The binder covered a patch of 7,8-dihydroneopterin aldolase from Ligilactobacillus made up of a short helix, the end of another helix, and neighbouring loops and strands. This surface mixes nonpolar side chains with charges and exposed backbone.

Target: MYQIELKKMKFHSHIGVHPEEKMVGQDLEIDLRVQLNIAPNLQDKLSDYISYAKFYSIIRDIVATSRDDLIETVAKKITTSIKNKYPKQIAWVEVCVKKKTLPIDGIMESANVILKE

Starting binder, a 93-residue minibinder: RRFPLSLTYDEEGGYYVLRMPKSDFRRLFRRNLRRFRLTERSLLRRVRRARRRGRLTNRLEFLYRMYEKIVEAARDDDDDYITTRTRRRRRRQ

Co-folded model of the target and the binder:
């Protein structure tokens, strides 16, 4: 069994509760870890290959079209979509969604949601 | 109608368009300035100072991005709206 990890995937998104957040947009950074049930390179065939590029494209499409209020919802959509794509091959998915531009009174690098399913 | 934001999809361009009346966006900007106890002048002063120090806070960055959209929109006197295009990655069709 092995893991696939995509780190520091960067997107500009228009999620947020406030309409001005949606208008301005915000930078998101996403980390993904996927635990697989299968052994690597057992048959060395493209048909058996689980592509990390597919995980990236799923995440990209969710972020690009999301107008959700909460990053928790985005995280749930990501884990759900990835598990549904490979339901037999994936043991669990962990995603960290990092919101870097926040309209809050404080000093911080980001607000993060971590979801493992 | 409490949210002045509209969202449409531009099929030809392959992107979403977010629109808000300029007056509503400026009202939201002033509201956010008050929430953070800032004026436009003090915001710009703090942003300039923060950039020289390499330490722009999330609050100042958010407010400054709003300010930039207002300035940019002021150059188009014929449009009553502030517009943001949110391009998704396209397949050629």
């Amino acid at each position: 069994m092995y893991q696939i990890e995509l780190k520091k995937m960067k997107f500009h998104s228009h999620i947020g509760v406030h309409p001005e957040e949606k208008m301005v947009g915000q930078d998101l950074e996403i980390d993904l870890r996927v635990q697989l049930n299968i052994a690597p390179n057992l048959q060395d065939k493209l048909s058996d290959y689980i592509s990390y590029a597919k995980f990236y494209s799923i995440i990209r499409d969710i972020v690009a079209t999301s107008r959700d209020d909460l990053i928790e919802t985005v995280a749930k959509k990501i884990t759900t979509s990835i598990k549904n794509k490979y339901p037999k091959q994936i043991a669990w998915v962990e995603v960290c969604v990092k919101k870097k531009t926040l309209p809050i009174d404080g000093i911080m690098e980001s607000a993060n949601v971590i979801l493992k399913e | 109608r409490r949210f002045p934001l509209s969202l449409t999809y531009d099929e030809e361009g392959g992107y979403y368009v977010l629109r808000m009346p300029k007056s509503d966006f400026r009202r939201l900007f002033r509201r956010n300035l008050r929430r953070f106890r800032l004026t436009e002048r003090s915001l710009l002063r703090r942003v300039r100072r923060a950039r020289r120090r390499g330490r722009l806070t999330n609050r100042l960055e958010f407010l400054y991005r709003m300010y930039e959209k207002i300035v940019e929109a002021a150059r188009d006197d014929d449009d009553d709206y502030i517009t943001t295009r949110t391009r998704r990655r396209r397949r050629r069709q």

All structures and effects on binding were computed by a prediction model, not measured. Each mutant was made from the incumbent, the best design so far, and compared with it. Mutations are always in the binder, and the residues named as contact partners are always the target's.

## Mutant 1

In F3W/L18M/E61D/R65G, the binder's Phe3 had rested on Pro19 and Leu18 on His14. Glu61 had sat near the like-charged Asp27, while Arg65 touched Val24 and paired with Asp27. The prediction was essentially a tie, so the starting design stayed. Trp3 kept Pro19 and Met18 added Lys22. Losing the repulsion at position 61 may have offset losing the salt bridge at 65.

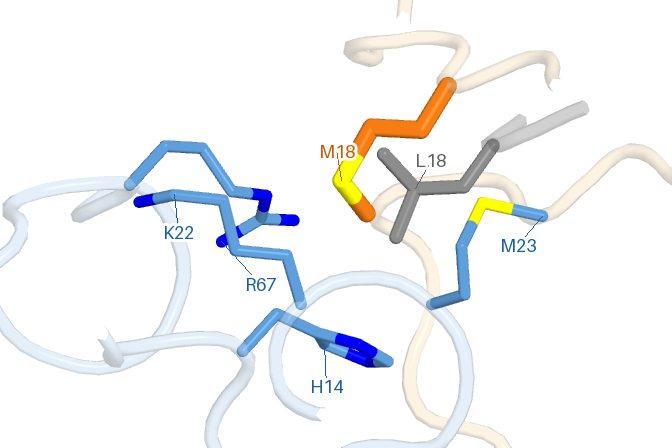
L18M near the target's His14 and Lys22, with the old side chain gray, the new one orange and target residues blue. Only one of the repeated predictions is pictured each time, with dashes for its possible hydrogen bonds; some don't hold up in repeat predictions, and the text doesn't count them.

## Mutant 2

R19M/R59L/F62R/R88K removed Arg59's salt bridge to Asp105 and Phe62's packing against Glu20, Glu21, Val24 and Pro103. The other two arginines had only grazed the target. This mutant came out far behind in the prediction, with no reliable placement. A charge in Phe62's partly nonpolar niche was a plausible cause.

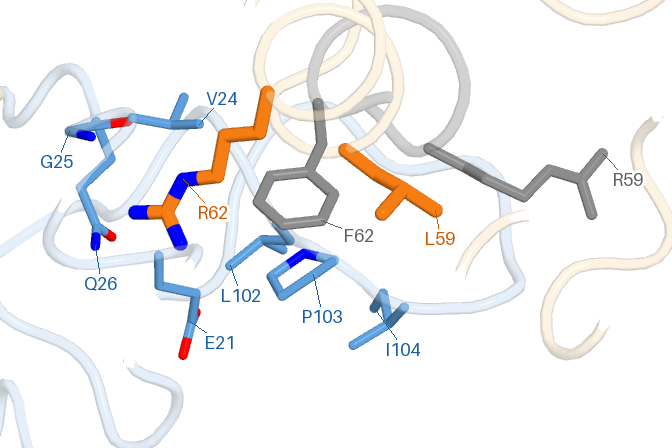
F62R/R59L overlaid on the earlier pose, near the target's Val24 and Pro103.

## Mutant 3

L5V/L7R/L18F/F36R replaced leucines lying against Pro19, Lys22 and Met23 (Leu5), Arg67 (Leu7) and His14 (Leu18), plus a phenylalanine covering Pro103 to Asp105. It was predicted to improve binding and became the incumbent. Val5, Arg7 and Phe18 kept their predecessors' partners, though Arg7 sat near positive charges. Arg36 formed a salt bridge with Asp105, and the binder's Asn58 gained a backbone hydrogen bond to Gly106. The new charge pair, or an aromatic ring against histidine, may have helped.

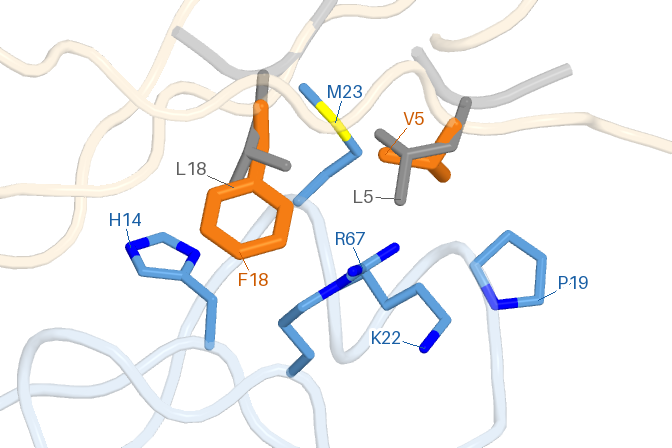
L5V/L18F beside the target's His14, Pro19, Lys22 and Met23.

## Mutant 4

Before F18V/N58S/R59S/T84I, the binder's Phe18 and Thr84 touched His14, while Asn58 and Arg59 made several hydrogen bonds along the target's Leu102 to Met108 loop. By the model, the mutant was far less likely to bind, and its position was uncertain. Two short serines probably could not hold that loop as well.

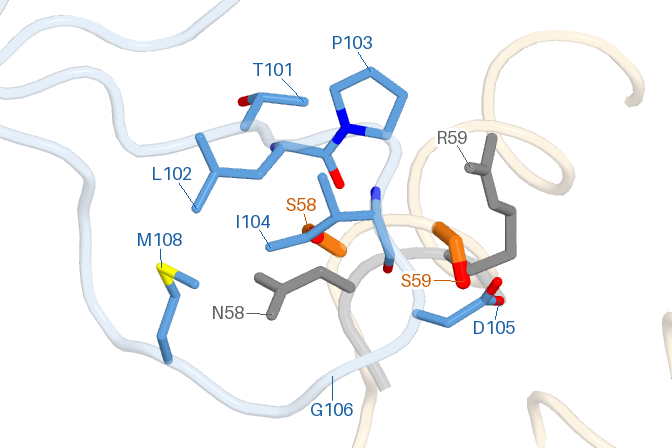
R59S/N58S overlaid on the earlier pose, along the target's Thr101 to Gly106.

## Mutant 5

R7K/Y9D/L56R/R85K altered Arg7, which lay against Arg67, and Arg85, whose backbone bonded to His14. Tyr9 and Leu56 had been marginal contacts. A weaker binder was expected. None of the new residues held a steady contact, and the binder shifted, pulling its Val5 off Pro19, Lys22 and Met23. That lost packing may account for the decline.

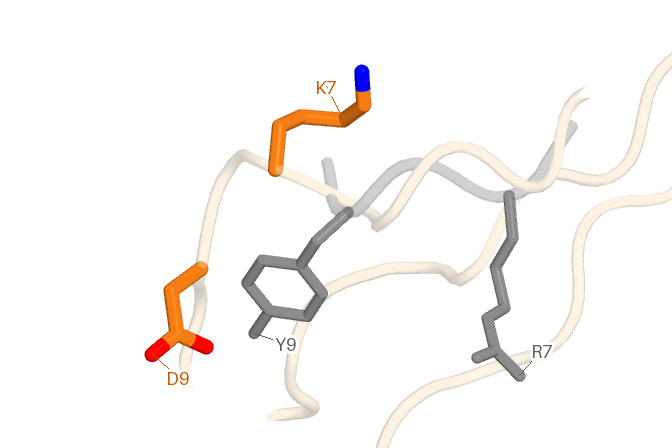
R7K/Y9D, with the old binder overlaid on the new pose and no target residue close enough to draw.

## Mutant 6

In Y16M/N32L/F62I/R88V, Tyr16 had covered Thr65 and Arg67, Asn32 had hydrogen-bonded to Glu20, Phe62 had filled its niche beside Pro103, and Arg88 had brushed Arg60 and Ala64. The mutant came out ahead in the prediction and took over. Met16 hardly reached the target, but Leu32 lay against Glu20, Ile62 against Glu20, Thr101 and Pro103, and Val88 against Ala64. The binder's Arg7 also gained a hydrogen bond to Thr65's backbone. Aliphatic groups may have fitted better here, since even glutamate offers a nonpolar stem.

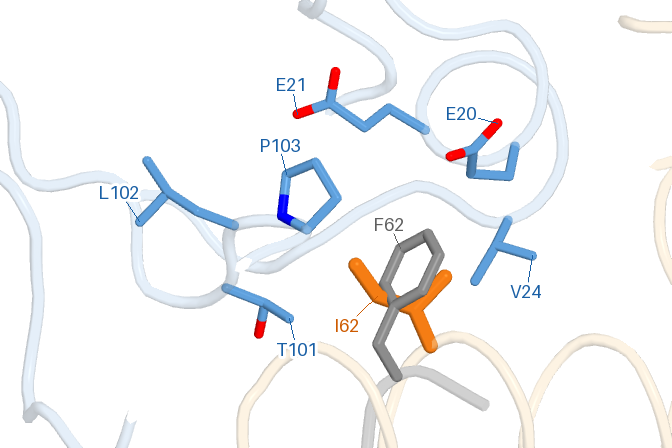
F62I among the target's Glu20, Val24, Thr101 and Pro103.

## Mutant 7

V5S/R36F/R59E changed Val5, on the Pro19 to Met23 surface, Arg36, paired with Asp105, and Arg59, lying along Pro103 to Asp105. It was predicted to impair binding severely, leaving no dependable pose. Removing two positive charges and adding a negative one near Asp105 was probably unfavourable, as was making position 5 polar.

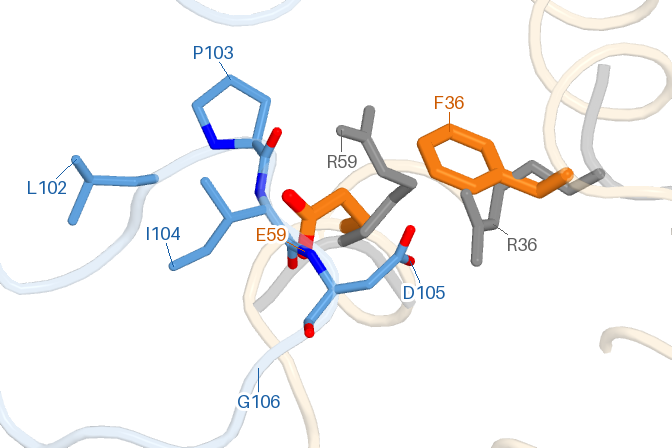
R59E/R36F overlaid on the earlier pose, near the target's Pro103 to Asp105.

## Mutant 8

F18L/R19N/I82V/T86A involved two partners of His14, the packing Phe18 and hydrogen-bonding Thr86. Ile82 had rested on Met23, which Arg19 only skimmed. The model rated binding much less likely and could not settle on a placement. Smaller side chains presumably left His14 and Met23 poorly covered.

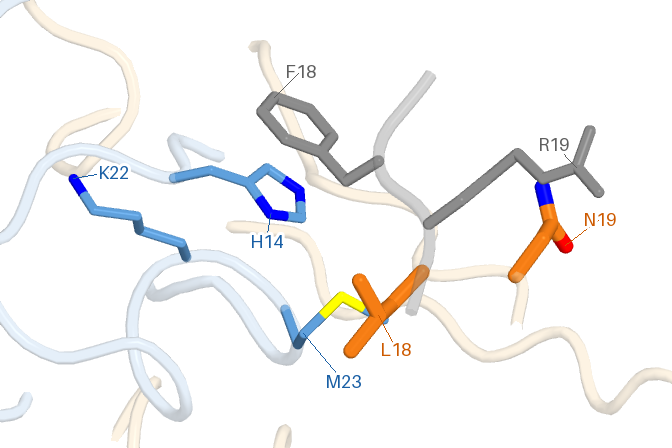
F18L/R19N overlaid on the earlier pose, near the target's His14 and Met23.

## Mutant 9

With F3K/R7K/L28I, the residues replaced were Phe3 on Pro19, Leu28 on Pro19 and Glu20, and Arg7, bonded to the backbone of Thr65 and Ser66. This combination fell behind in the prediction. Lys7 found Asp69 and Arg67's backbone, but Lys3 let go of Pro19 and Ile28 lost Glu20. The pose moved and the binder's Arg36 lost Asp105, losses that apparently outweighed the new bonds.

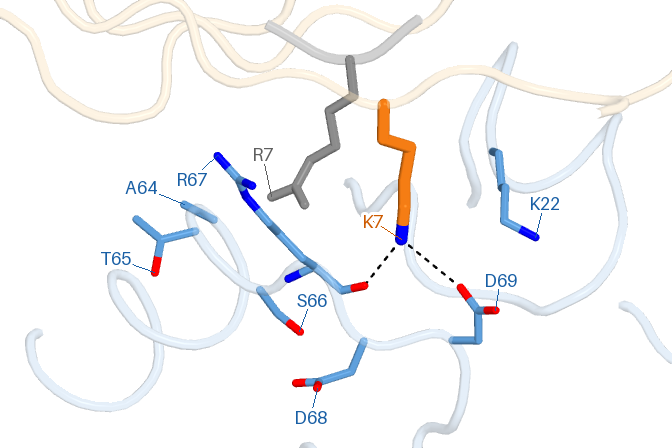
R7K beside the target's Thr65, Ser66, Arg67 and Asp69.

## Mutant 10

F3E/R7H/E61A again replaced Phe3 on Pro19 and Arg7 by Ser66, along with Glu61, which scarcely met Thr101. It was expected to be a weaker binder. Glu3 still touched Pro19, and His7 bonded to Arg67 instead of the preceding backbone. The binder shifted, losing contacts with Thr101, Gly106 and Ile107. Arginine's reach and multiple hydrogen-bond donors may have been hard to replace.

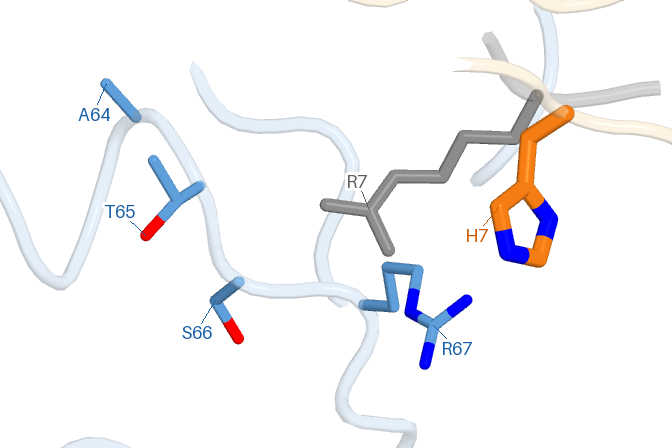
R7H beside the target's Thr65, Ser66 and Arg67.

## Mutant 11

R55Y/N58I/R59M/R89N changed Arg55 on Ile107, Asn58, bonded to Leu102 and Gly106, and Arg59 along Pro103 to Asp105. Arg89 had been peripheral. Predicted binding suffered badly, and no trustworthy pose emerged. Isoleucine cannot make asparagine's side-chain hydrogen bonds, making position 58 a reasonable suspect.

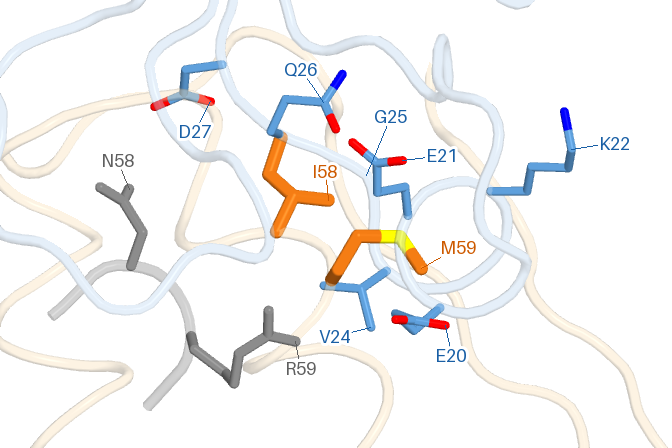
R59M/N58I overlaid on the earlier pose, with the target's Glu20, Val24 and Gln26.

## Mutant 12

F3Y/E40A/R59M replaced Phe3 on Pro19, Glu40, which had no steady partner, and Arg59 on the Pro103 loop. By the model, this mutant was more likely to bind, and it became the incumbent. Tyr3 stayed on Pro19. Met59 kept the packing and the backbone bond to Ile104, while the binder's Arg36 added packing against Asp105. Position 59 thus seemed to need length more than charge, and R59M alone was unlikely to explain mutant 11.

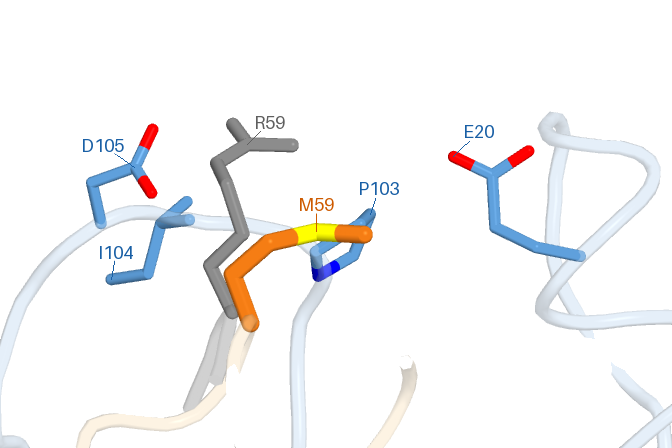
R59M against the target's Pro103, Ile104 and Asp105.

## Mutant 13

In R7I/F18E/L32V/L56M, Arg7 had bonded to backbone near Ser66, Phe18 had covered His14, Leu32 had touched Glu20, and Leu56 had grazed Ile107. The result trailed far behind in the prediction, without a credible pose. Losing both Arg7's hydrogen bonds and Phe18's ring may have released one side of the interface.

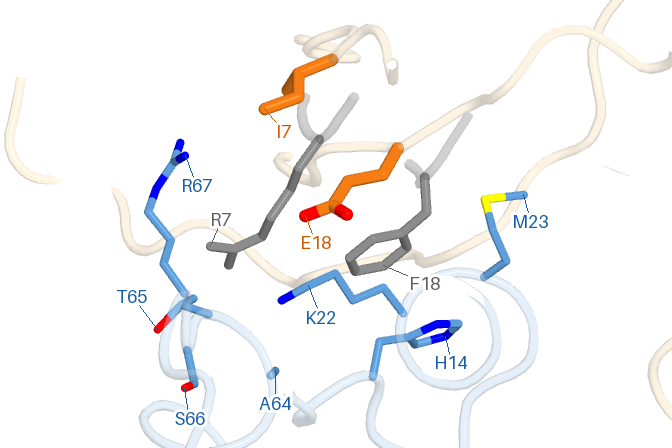
R7I/F18E overlaid on the earlier pose, near the target's His14, Ser66 and Arg67.

## Mutant 14

E61D/I62M altered Glu61, in slight contact with Thr101, and Ile62, set between Glu20, Thr101 and Pro103. A much weaker binder was expected. Asp61 had no steady partner, and Met62 traded Thr101 and Pro103 for Glu21 and Val24. Since E61D also appeared in the neutral first mutant, methionine's failure to bridge helix and loop was the likelier cause.

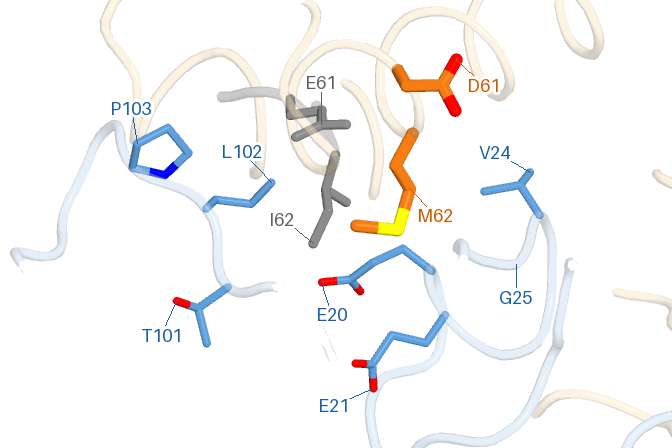
I62M/E61D among the target's Glu20, Val24, Thr101 and Pro103.

## Mutant 15

F18P/F25I/L32I/N58Q changed the residues covering His14, Met23 and Glu20, respectively, and the asparagine bonded to Leu102 and Gly106. It was predicted to impair binding greatly, and the model found no convincing arrangement. Proline probably disrupted the binder's strand, and the longer glutamine may have misplaced its amide.

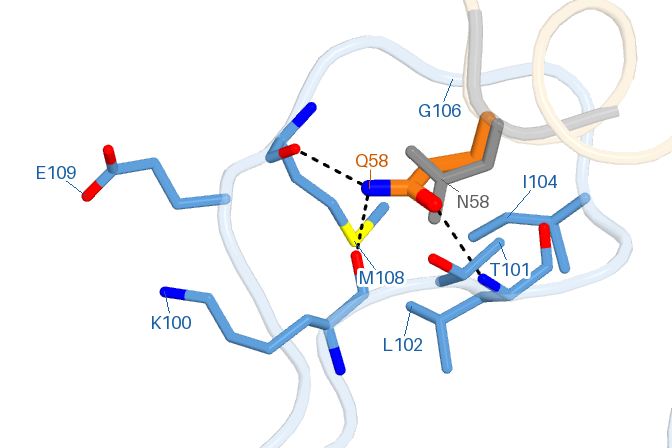
N58Q beside the target's Thr101, Leu102 and Gly106.

## Mutant 16

R26L/Y64L replaced two helical residues, neither in steady contact with the target. The mutant came out ahead in the prediction and was kept. Neither leucine made steady contact either, but the binder's Arg65 gained a hydrogen bond to Gly25's backbone and its Thr84 packed against Met23. The contacts did not explain how, though subtle repacking of the binder was possible.

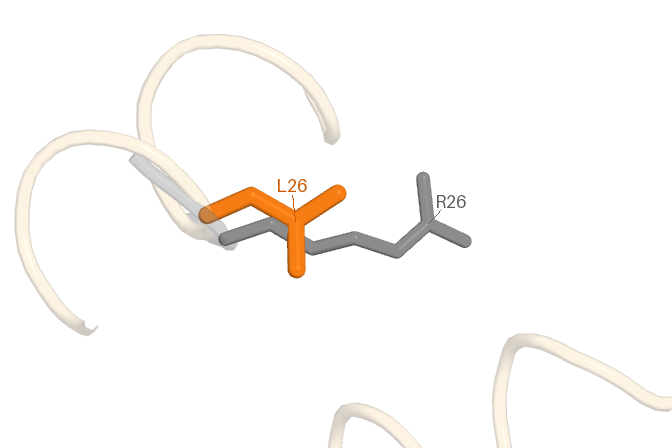
R26L, with no target residue close enough to draw.

## Mutant 17

R7L/F18L/R36F/I62F restored four starting residues, replacing Arg7 at Ser66 and Arg67, Phe18 at His14, Arg36 at Asp105 and Ile62 at Pro103. Binding was far less likely by the model, with no reliable pose. All four had been tolerated at the start, so the intervening mutations may have come to depend on their replacements.

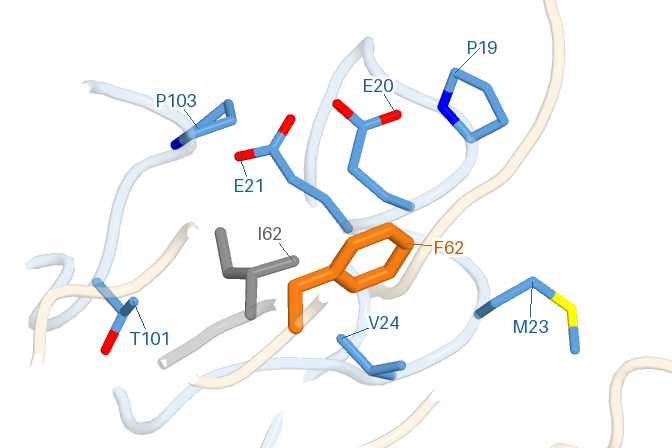
I62F overlaid on the earlier pose, near the target's Glu20, Val24 and Pro103.

## What the target wants

The best design was mutant 16, which also carried the mutations of mutants 3, 6 and 12. It came out far ahead of the start in the prediction, with a confidently modelled interface.

Final binder: RRYPVSRTYDEEGGYMVFRMPKSDFLRLFRRLLRRRRLTARSLLRRVRRARRRGRLTNMLEILLRMYEKIVEAARDDDDDYITTRTRVRRRRQ

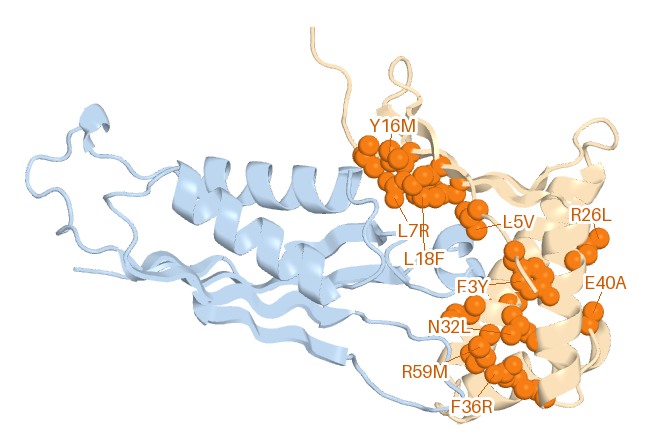
The final complex, with the target pale blue, the binder pale orange and side chains that differ from the start as orange spheres.

Because mutations came in groups, individual preferences remained inferences. The predictions favoured nonpolar cover for the target's Pro19 to Met23 helix, using an aromatic at binder position 3, valine at 5, leucines at 28 and 32, and the retained Phe25 and Ile82. They also favoured phenylalanine at 18 against His14 and arginine at 7 reaching Ser66's backbone.

On the target's Thr101 to Gly106 loop, they favoured asparagine at binder position 58 for hydrogen bonds, a long side chain such as methionine at 59, and arginine at 36 to pair with Asp105. Isoleucine at 62 linked that loop to the helix.

The changes to avoid, by the model, were charges at binder positions 3 and 62, methionine at 62, short or acidic residues at 59, a polar residue at 5, and giving up Arg7, Arg36 or Asn58 once the interface had formed around them.